Researcher: The target is asparagine synthetase B from Bacteroidota, possibly a single domain of it: MKAMIKSATMVLAAMTISVNAFAQETKKPASPAATATGKIKDANITIAYASPSVKDRKIWGDLVAYDKVWRAGANEATTFETDKDVTVQGKKLPAGKYSFFLVPKESGTWTAVFNKESKQWGAYKYEESKDALRVDVKTKALQTKQETLVYKIDSNGFTMDWDKISVPVEIK

The starting antibody Fv is: VH: QITLKESGPTLVKPTQTLTLTCTFSGFSLKDAVATASWIRQPPGKALEWLALIDEYDNEKNNPSLKSRLTVTKDTSKNQVVLTMTNMDPVDTATYYCARLYGKLVFDYWGQGTLVTVSS VL: DIQMTQSPSSLSTSVGDRVTITCRASQGIDKSLAWYQQKPGKAPKLLIYEASKLQSGVASRFSGSGSGTDFTFTISSLQPEDVATYFCQQTFEFPLTFGQGTKLEIK

Backbone model:
């Protein structure tokens, strides 16, 4: 969401932060929107999310509580969309668009949740009865801190990396 | 026990900028579930949700108030600050800070502060 | 924006009577509704969430029901301390919106 600000900046030389009077009202979000896309076999996968930053805070067990459903991102719930049926951690997930949540666990084995209500802000209106799938995922330690939350899609599934934890979700 | 308290001016002139501070006690704004919100109530009228700031410092504002609202958070002082520009007599109201909690309800409220906008 | 319309706007009744207040949403909101009590000069107090769930520490004479667009708030036996204005709030989507309130008085 940064391309528009660049063109507006060029106009106000006296305020080289041009259109910044207007752009400041729209302001850069603390957690910018992002999208990951990829293909796994014949399935086209799209993950839409907002990317929070660590900002020198303690994340796991503090900012993000253990044992509670977490939007795995910021602002609107992270969405996972697939145009074909896929197998997620050995269980079938039909084609569609889902909200994606995580349940962090101190044990290091987390729960990944795919919820049929694809449009919701955060986890405030989360209802377990609308879960299409819940699967266990094993986290991995990152050697280098990932300051901004990022999703990546590869041929084996996708990962969510943030702070010092990577959450790989296997998709076939 | 959790308490919230609003502070700031009770009288402002039209066109001035209002700045209100909400101070939390018994609860830390560093916690992941802490979302602070501002709500106002004009005399004899319905409550109106104004804005919130969440644990990631993201703001969400009522679009009916355009870009007049800014909410900031100072976790070291356990405070949330509302700034509202270009005040008008129609903005005369009691201003509350409140904690937004699960299921989008407000479970703790400050006592409110009446702000009068007049010449 | 979802508009919330309460009825009646005011109500005067006797101690011990059953009180019923209604709230209508301009679109379906499932059970995403809360009820608040506001006594004169005081901040609102949350009584009910998710249409029918009683907040901790709230007296059992208060109850709520409904789903979709039509909701009801009930006081089974009015007590003197229940004199207040009562508001509904939709908890379905932003911007969060409130009913205009129902002023409850005792005869």
């Amino acid at each position: 969401m940064k391309a528009m600000i660049k063109s507006a900046t060029m106009v106000l030389a006296a305020m080289t932060i041009s259109v910044n009077a207007f752009a400041q009202e729209t302001k850069k979000p603390a957690s910018p929107a992002a999208t990951a896309t990829g293909k796994i076999k014949d399935a086209n996968i799209t993950i839409a999310y907002a990317s929070p930053s660590v900002k020198d805070r303690k994340i796991w067990g503090d900012l993000v509580a253990y044992d509670k459903v977490w939007r795995a991102g910021a602002n609107e719930a992270t969405t996972f969309e697939t145009d074909k049926d896929v197998t997620v951690q050995g269980k079938k997930l039909p084609a569609g668009k889902y909200s994606f949540f995580l349940v962090p666990k101190e044990s290091g084995t987390w729960t990944a949740v795919f919820n049929k209500e694809s449009k919701q802000w955060g986890a405030y209106k989360y209802e377990e009865s609308k879960d299409a799938l819940r699967v266990d995922v094993k986290t991995k330690a990152l050697q280098t801190k990932q300051e901004t939350l990022v999703y990546k899609i590869d041929s084996n599934g996708f990962t969510m990396d943030w702070d010092k934890i990577s959450v790989p979700v296997e998709i076939k | 026990q959790i308490t919230l308290k609003e502070s700031g001016p009770t009288l402002v002139k039209p066109t001035q900028t209002l700045t209100l501070t909400c101070t939390f006690s018994g609860f830390s704004l560093k916690d992941a579930v802490a979302t602070a919100s501002w709500i106002r109530q004009p005399p004899g009228k319905a409550l109106e949700w104004l804005a919130l700031i969440d644990e990631y410092d993201n703001e969400k504002n009522n679009p009916s108030l355009k870009s007049r609202l800014t909410v900031t958070k100072d976790t070291s002082k356990n405070q949330v600050v509302l700034t509202m520009t270009n005040m008008d007599p129609v903005d005369t109201a009691t201003y509350y800070c409140a904690r937004l909690y699960g299921k989008l309800v407000f479970d703790y409220w400050g006592q409110g502060t009446l702000v009068t906008v007049s010449s | 924006d979802i508009q919330m319309t309460q009825s009646p706007s005011s109500l005067s009744t006797s101690v011990g009577d059953r009180v019923t207040i209604t709230c209508r949403a301009s679109q379906g909101i499932d059970k995403s509704l809360a009820w608040y009590q506001q006594k004169p000069g005081k901040a609102p107090k949350l009584l009910i969430y998710e249409a029918s769930k009683l907040q901790s520490g709230v007296a059992s004479r208060f109850s709520g029901s409904g789903s979709g667009t039509d909701f009801t708030f009930t006081i089974s036996s009015l007590q003197p301390e229940d004199v207040a204005t009562y508001f509904c709030q939709q908890t379905f989507e932003f911007p969060l919106t409130f009913g205009q309130g129902t002023k409850l008085e005792i005869k």

What is the site like?

Modeller: It is mostly loops, presenting aromatics such as W121 and Y124, charged residues such as K55, D62 and R71, and a stretch around A30 and S31. All structures and binding changes here are computed, and none is confirmed by measurement. Numbering is sequential along each chain. Antibody residues are marked heavy or light, and unmarked residues are the target's.

Researcher: What does heavy V33M/N58D do?

Modeller: Predicted affinity increases greatly, and this variant becomes the parent, the best design so far and the base for further replacements. The starting Fv cannot be placed reliably on the target. Now heavy M33 in CDR-H1 rests against Y124, while heavy D58 in CDR-H2 fits against A30, S31 and N75, hydrogen bonding to S31 and the backbone of A30 and S31. A carboxylate suits such donors, though either replacement could drive the gain.

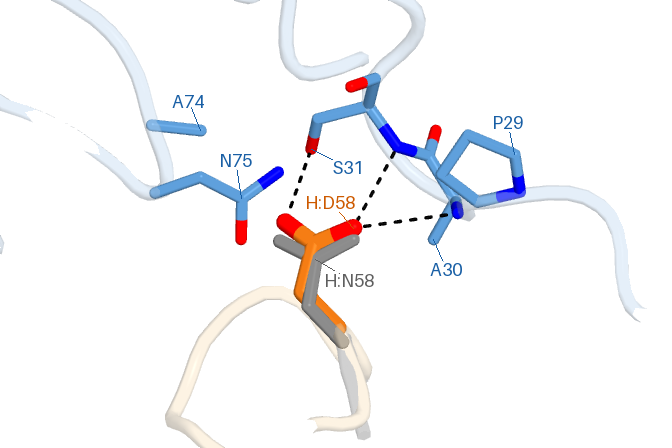
Heavy N58D near P29, A30, S31, A74 and N75, with the old side chain gray, the new one orange and target residues blue. These views use one predicted model apiece and draw its polar contacts as dashes; the text follows the consensus of the predictions, so the two can differ.

Researcher: And heavy E55L, in CDR-H2?

Modeller: It is predicted to be strongly deleterious. Leucine keeps the L63 contact and the backbone hydrogen bond to R57, but cannot replace glutamate's salt bridge with R71. Heavy Y56 also comes off R71, and light S32 loses its hydrogen bond to K125. The negative charge probably matters here.

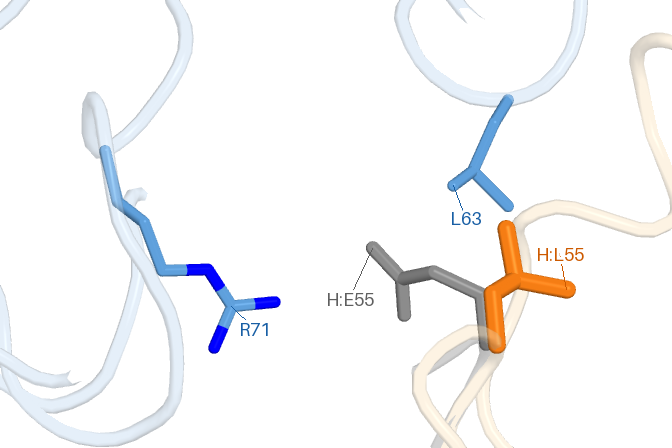
Heavy E55L beside L63 and R71.

Researcher: What about heavy L100V with light S32T?

Modeller: Predicted affinity decreases. Heavy L100 in CDR-H3 lies against W121 and Y124, whereas the shorter valine only grazes Y124. In CDR-L1, threonine drops serine's hydrogen bond to K125. Heavy K103 and heavy L104 also lose contacts with Y124 and K125, respectively. Both replacements may contribute.

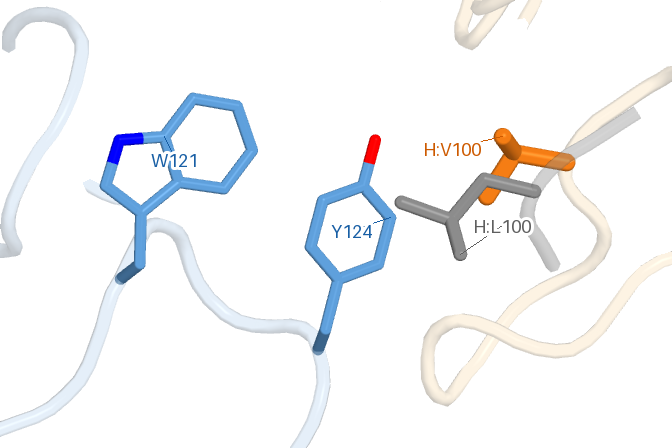
Heavy L100V with W121 and Y124.

Researcher: How does heavy D58Q fare?

Modeller: It is predicted to bind more weakly. Glutamine, longer and neutral, gives up the hydrogen bonds at A30 and S31 and just brushes P29 and N75. Heavy T35 loses its bond to Y124, and heavy E55 its contacts with R57 and L63. New salt bridges from CDR-H1 to D62 and K68 apparently do not compensate.

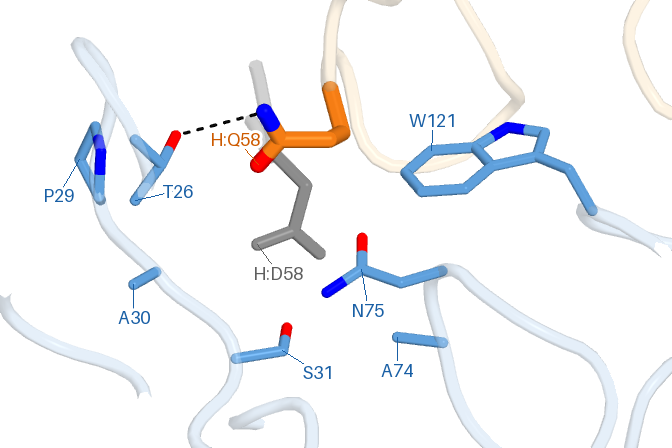
Heavy D58Q among residues including P29, A30, S31 and N75.

Researcher: What happens with heavy Y56R/D57R?

Modeller: The pair is predicted to be severely damaging, and no reliable binding pose remains. In the parent's CDR-H2, heavy Y56 nestles among P52, L63, R71, A74 and W162, hydrogen bonding to W70 and the G73 backbone. Heavy D57 sits loosely by A30, K55 and R57. Two arginines plausibly repel this basic patch, besides removing a well-seated ring.

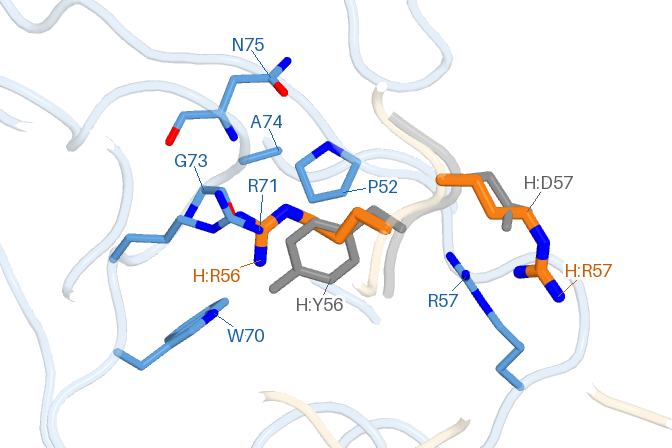
Heavy Y56R/D57R laid onto the parent's pose, near P52, R57, W70, R71 and A74.

Researcher: And heavy D58A?

Modeller: Predicted affinity decreases sharply. Alanine touches W121, but its methyl group cannot make aspartate's hydrogen bonds to A30 and S31, and heavy Y56 slips off W162. This suggests that the aspartate anchors the loop.

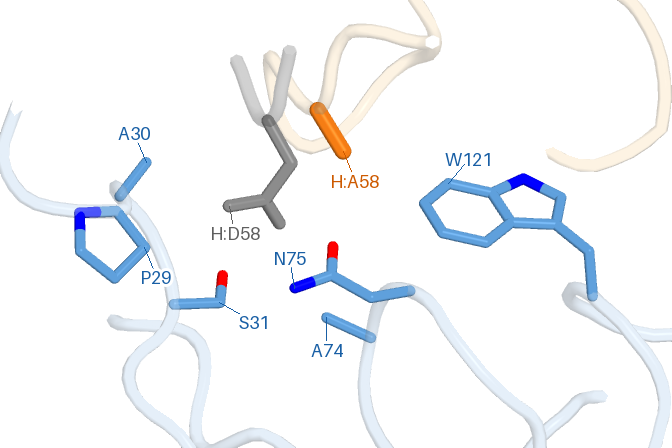
Heavy D58A with P29, A30, S31, A74, N75 and W121.

Researcher: What of heavy G102T with light F94Y?

Modeller: That variant is computed to be unfavorable. Threonine in CDR-H3 skims Y124 as glycine does, and tyrosine in CDR-L3 meets W121 as phenylalanine does. Heavy L100 loses its packing against Y124, which may explain the decline, but neither replacement can be singled out.

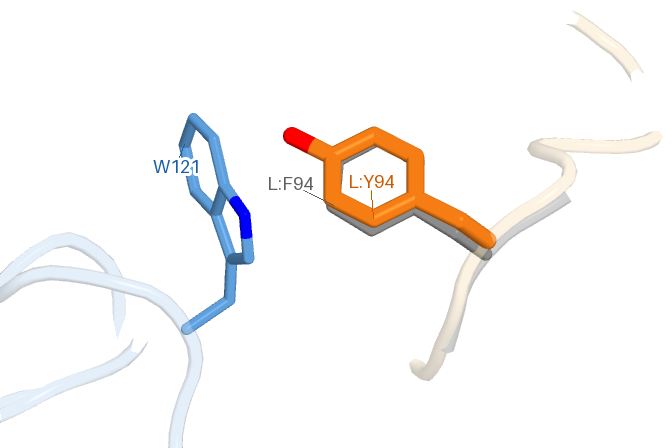
Light F94Y beside W121.

Researcher: Suppose light F94Y comes with heavy D58I.

Modeller: The result is predicted to be highly deleterious. The Fv has no dependable placement, so there are no new contacts to interpret. Isoleucine cannot supply the hydrogen bonds to A30 and S31, which fits the other replacements of heavy D58, although the light chain change may contribute.

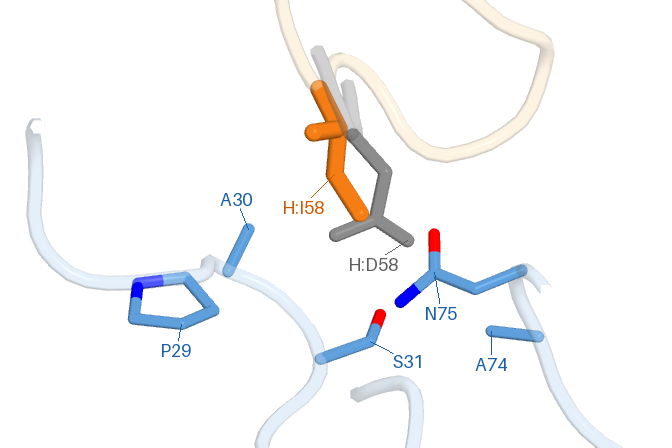
Heavy D58I with P29, A30, S31, A74 and N75.

Researcher: And heavy D57E with light F94Y?

Modeller: This one is predicted to bind more weakly. The longer glutamate reaches K55 for a salt bridge, but light Y94 hardly meets W121. Heavy L104 gains W121 and loses K125, while heavy T35 and heavy K103 lose their hydrogen bonds to Y124. A new salt bridge seems unable to offset a looser hold around Y124.

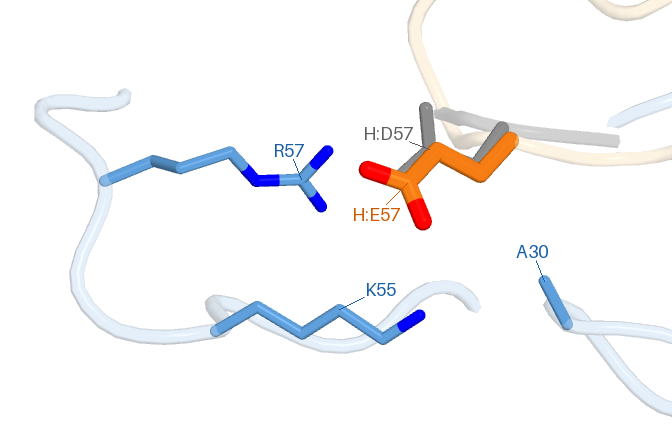
Heavy D57E near A30, K55 and R57.

Researcher: What does heavy Y101G do in CDR-H3?

Modeller: It is predicted to bind far more tightly and becomes the parent. Both tyrosine and glycine make only marginal contact with Y124, so direct contacts do not explain the gain. Elsewhere, heavy A32 gains a backbone-to-backbone hydrogen bond with D62, and heavy Y56 leaves W162. Removing a bulky, little-used side chain may let the loops settle better.

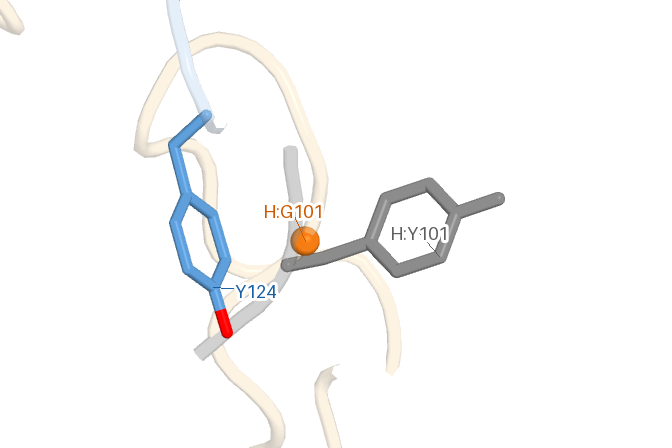
Heavy Y101G beside Y124.

Researcher: From that parent, how about heavy Y56W?

Modeller: Predicted affinity decreases steeply. Tryptophan retains L63 and A74 and adds V64 and W162, but loses P52, R71 and the hydrogen bonds to W70 and G73. The larger ring probably cannot sit where tyrosine does.

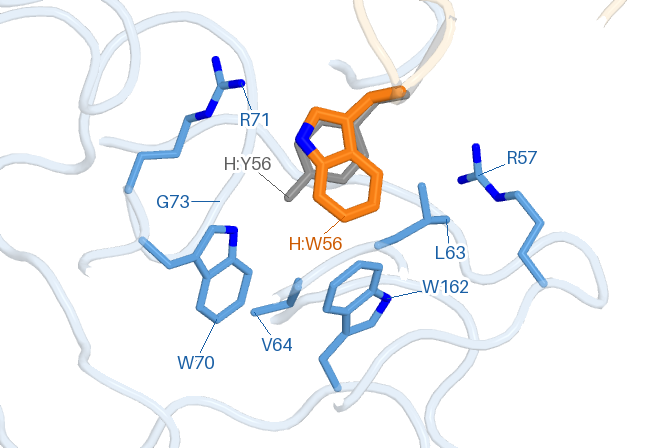
Heavy Y56W amid R57, L63, V64, W70, R71, G73 and W162.

Researcher: And heavy D57L/G101I?

Modeller: It is computed to be very unfavorable. In this parent heavy D57 forms a salt bridge with K55, which leucine cannot keep. Isoleucine returns bulk to heavy 101 with still only a glancing Y124 contact. Heavy L100 loses W121, and heavy D31 approaches the like-charged D62. Lost charge pairing and loop crowding are both plausible causes.

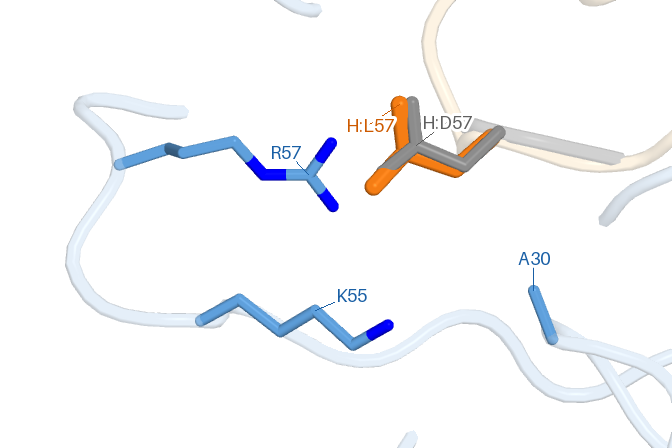
Heavy D57L near A30, K55 and R57.

Researcher: What follows from heavy D54G, in CDR-H2?

Modeller: It is predicted to be deleterious. Aspartate pairs with R71, while glycine makes no lasting contact. Heavy E55 trades L63 for Y124, heavy Y56 loses its G73 bond, and heavy D31 again nears D62. R71 appears to prefer both its acidic partners, heavy D54 and heavy E55.

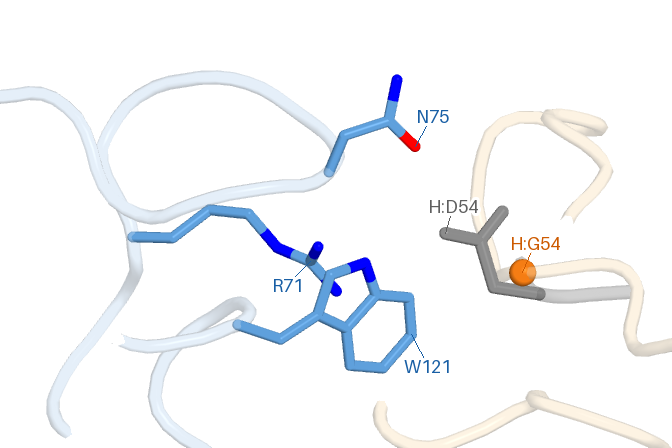
Heavy D54G with R71, N75 and W121.

Researcher: How does heavy K30Q/Y56F compare?

Modeller: It is predicted to be about neutral, so the parent stays. Heavy 30, in CDR-H1, remains at the fringe of D62 and L63. Phenylalanine keeps P52, L63 and A74 and adds W162, while losing R71 and tyrosine's hydrogen bonds. Heavy A32 gains contact with A65, and heavy D57 a salt bridge with R57. The hydroxyl may be dispensable, or these gains may mask its loss.

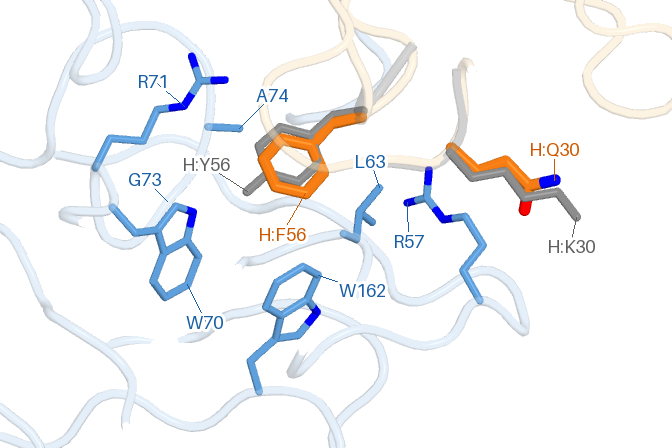
Heavy K30Q/Y56F with residues including L63, W70, R71, A74 and W162.

Researcher: And heavy T35S/D57F?

Modeller: This variant is predicted to bind much more weakly. Serine in CDR-H1 preserves threonine's hydrogen bond to Y124, but phenylalanine forfeits the K55 salt bridge and scarcely reaches A30 and R57. Heavy A32 loses its D62 bond, although heavy Y56 regains W162. As with leucine, a hydrophobic residue at heavy 57 looks ill-suited to its basic neighbors, but neither variant isolates it.

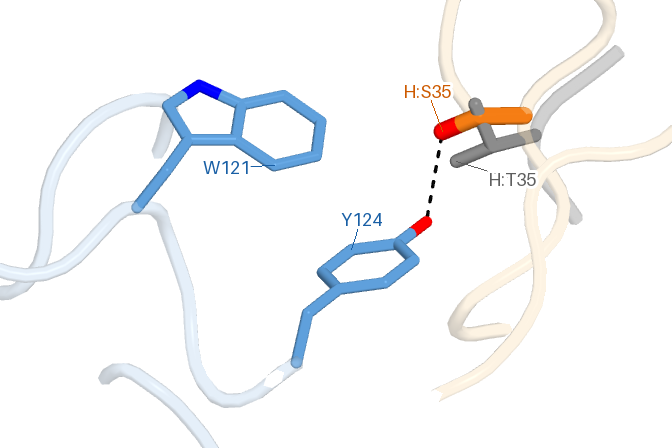
Heavy T35S beside W121 and Y124.

Researcher: What about heavy D31Q/G102L?

Modeller: The pair is predicted to be beneficial and gives the new parent. Leucine in CDR-H3 packs against Y124, which glycine only skims. Glutamine in CDR-H1 stays loosely beside D62 and L63, while heavy A32 gains contact with V64 and A65. Covering the aromatic ring and removing a negative charge near D62 could each help. The earlier threonine at heavy 102 makes no such packing, so reach may matter.

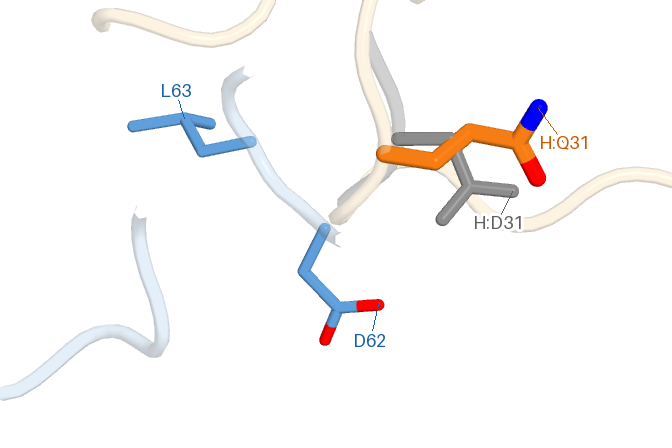
Heavy D31Q near D62 and L63.

Researcher: Which design is best overall?

Modeller: It carries heavy D31Q/V33M/N58D/Y101G/G102L with an unchanged light chain. Its interface is confidently modelled, and it is predicted to bind far more tightly than the start.

Its sequence is: VH: QITLKESGPTLVKPTQTLTLTCTFSGFSLKQAMATASWIRQPPGKALEWLALIDEYDDEKNNPSLKSRLTVTKDTSKNQVVLTMTNMDPVDTATYYCARLGLKLVFDYWGQGTLVTVSS VL: DIQMTQSPSSLSTSVGDRVTITCRASQGIDKSLAWYQQKPGKAPKLLIYEASKLQSGVASRFSGSGSGTDFTFTISSLQPEDVATYFCQQTFEFPLTFGQGTKLEIK

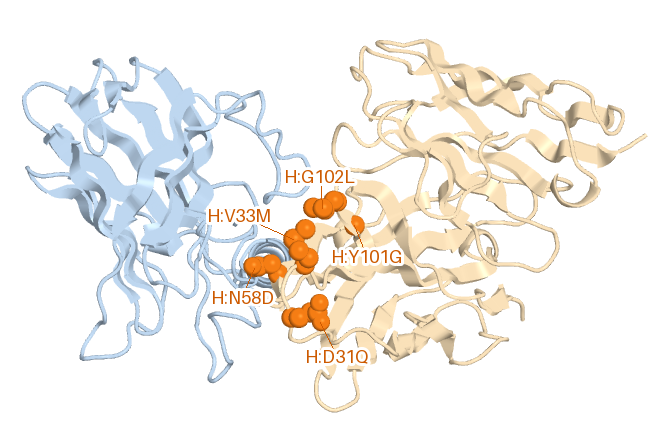
The whole final complex, with the target pale blue, the binder pale orange and side chains that differ from the start as orange spheres.

Researcher: So what does this target want from a binder?

Modeller: The predictions favor an acidic CDR-H2: heavy D54 and heavy E55 for R71, heavy D57 for K55, and a short carboxylate at heavy 58 for A30 and S31. Among them, heavy 56 wants a single aromatic ring, tyrosine or possibly phenylalanine.

Around W121 and Y124, they favor hydrophobic side chains with enough reach, as at heavy 33, 100, 102 and 104 and light 94, supported by hydrogen bonds from heavy T35 and the heavy K103 backbone. Heavy 101 does best as glycine. Several of these preferences rest only on paired replacements or modelled contacts.

They argue against removing the CDR-H2 acids, putting arginines in that loop, enlarging heavy 56 to tryptophan, or placing bulk at heavy 101. Shortening heavy L100 and introducing light F94Y are also suspect, though neither appears alone.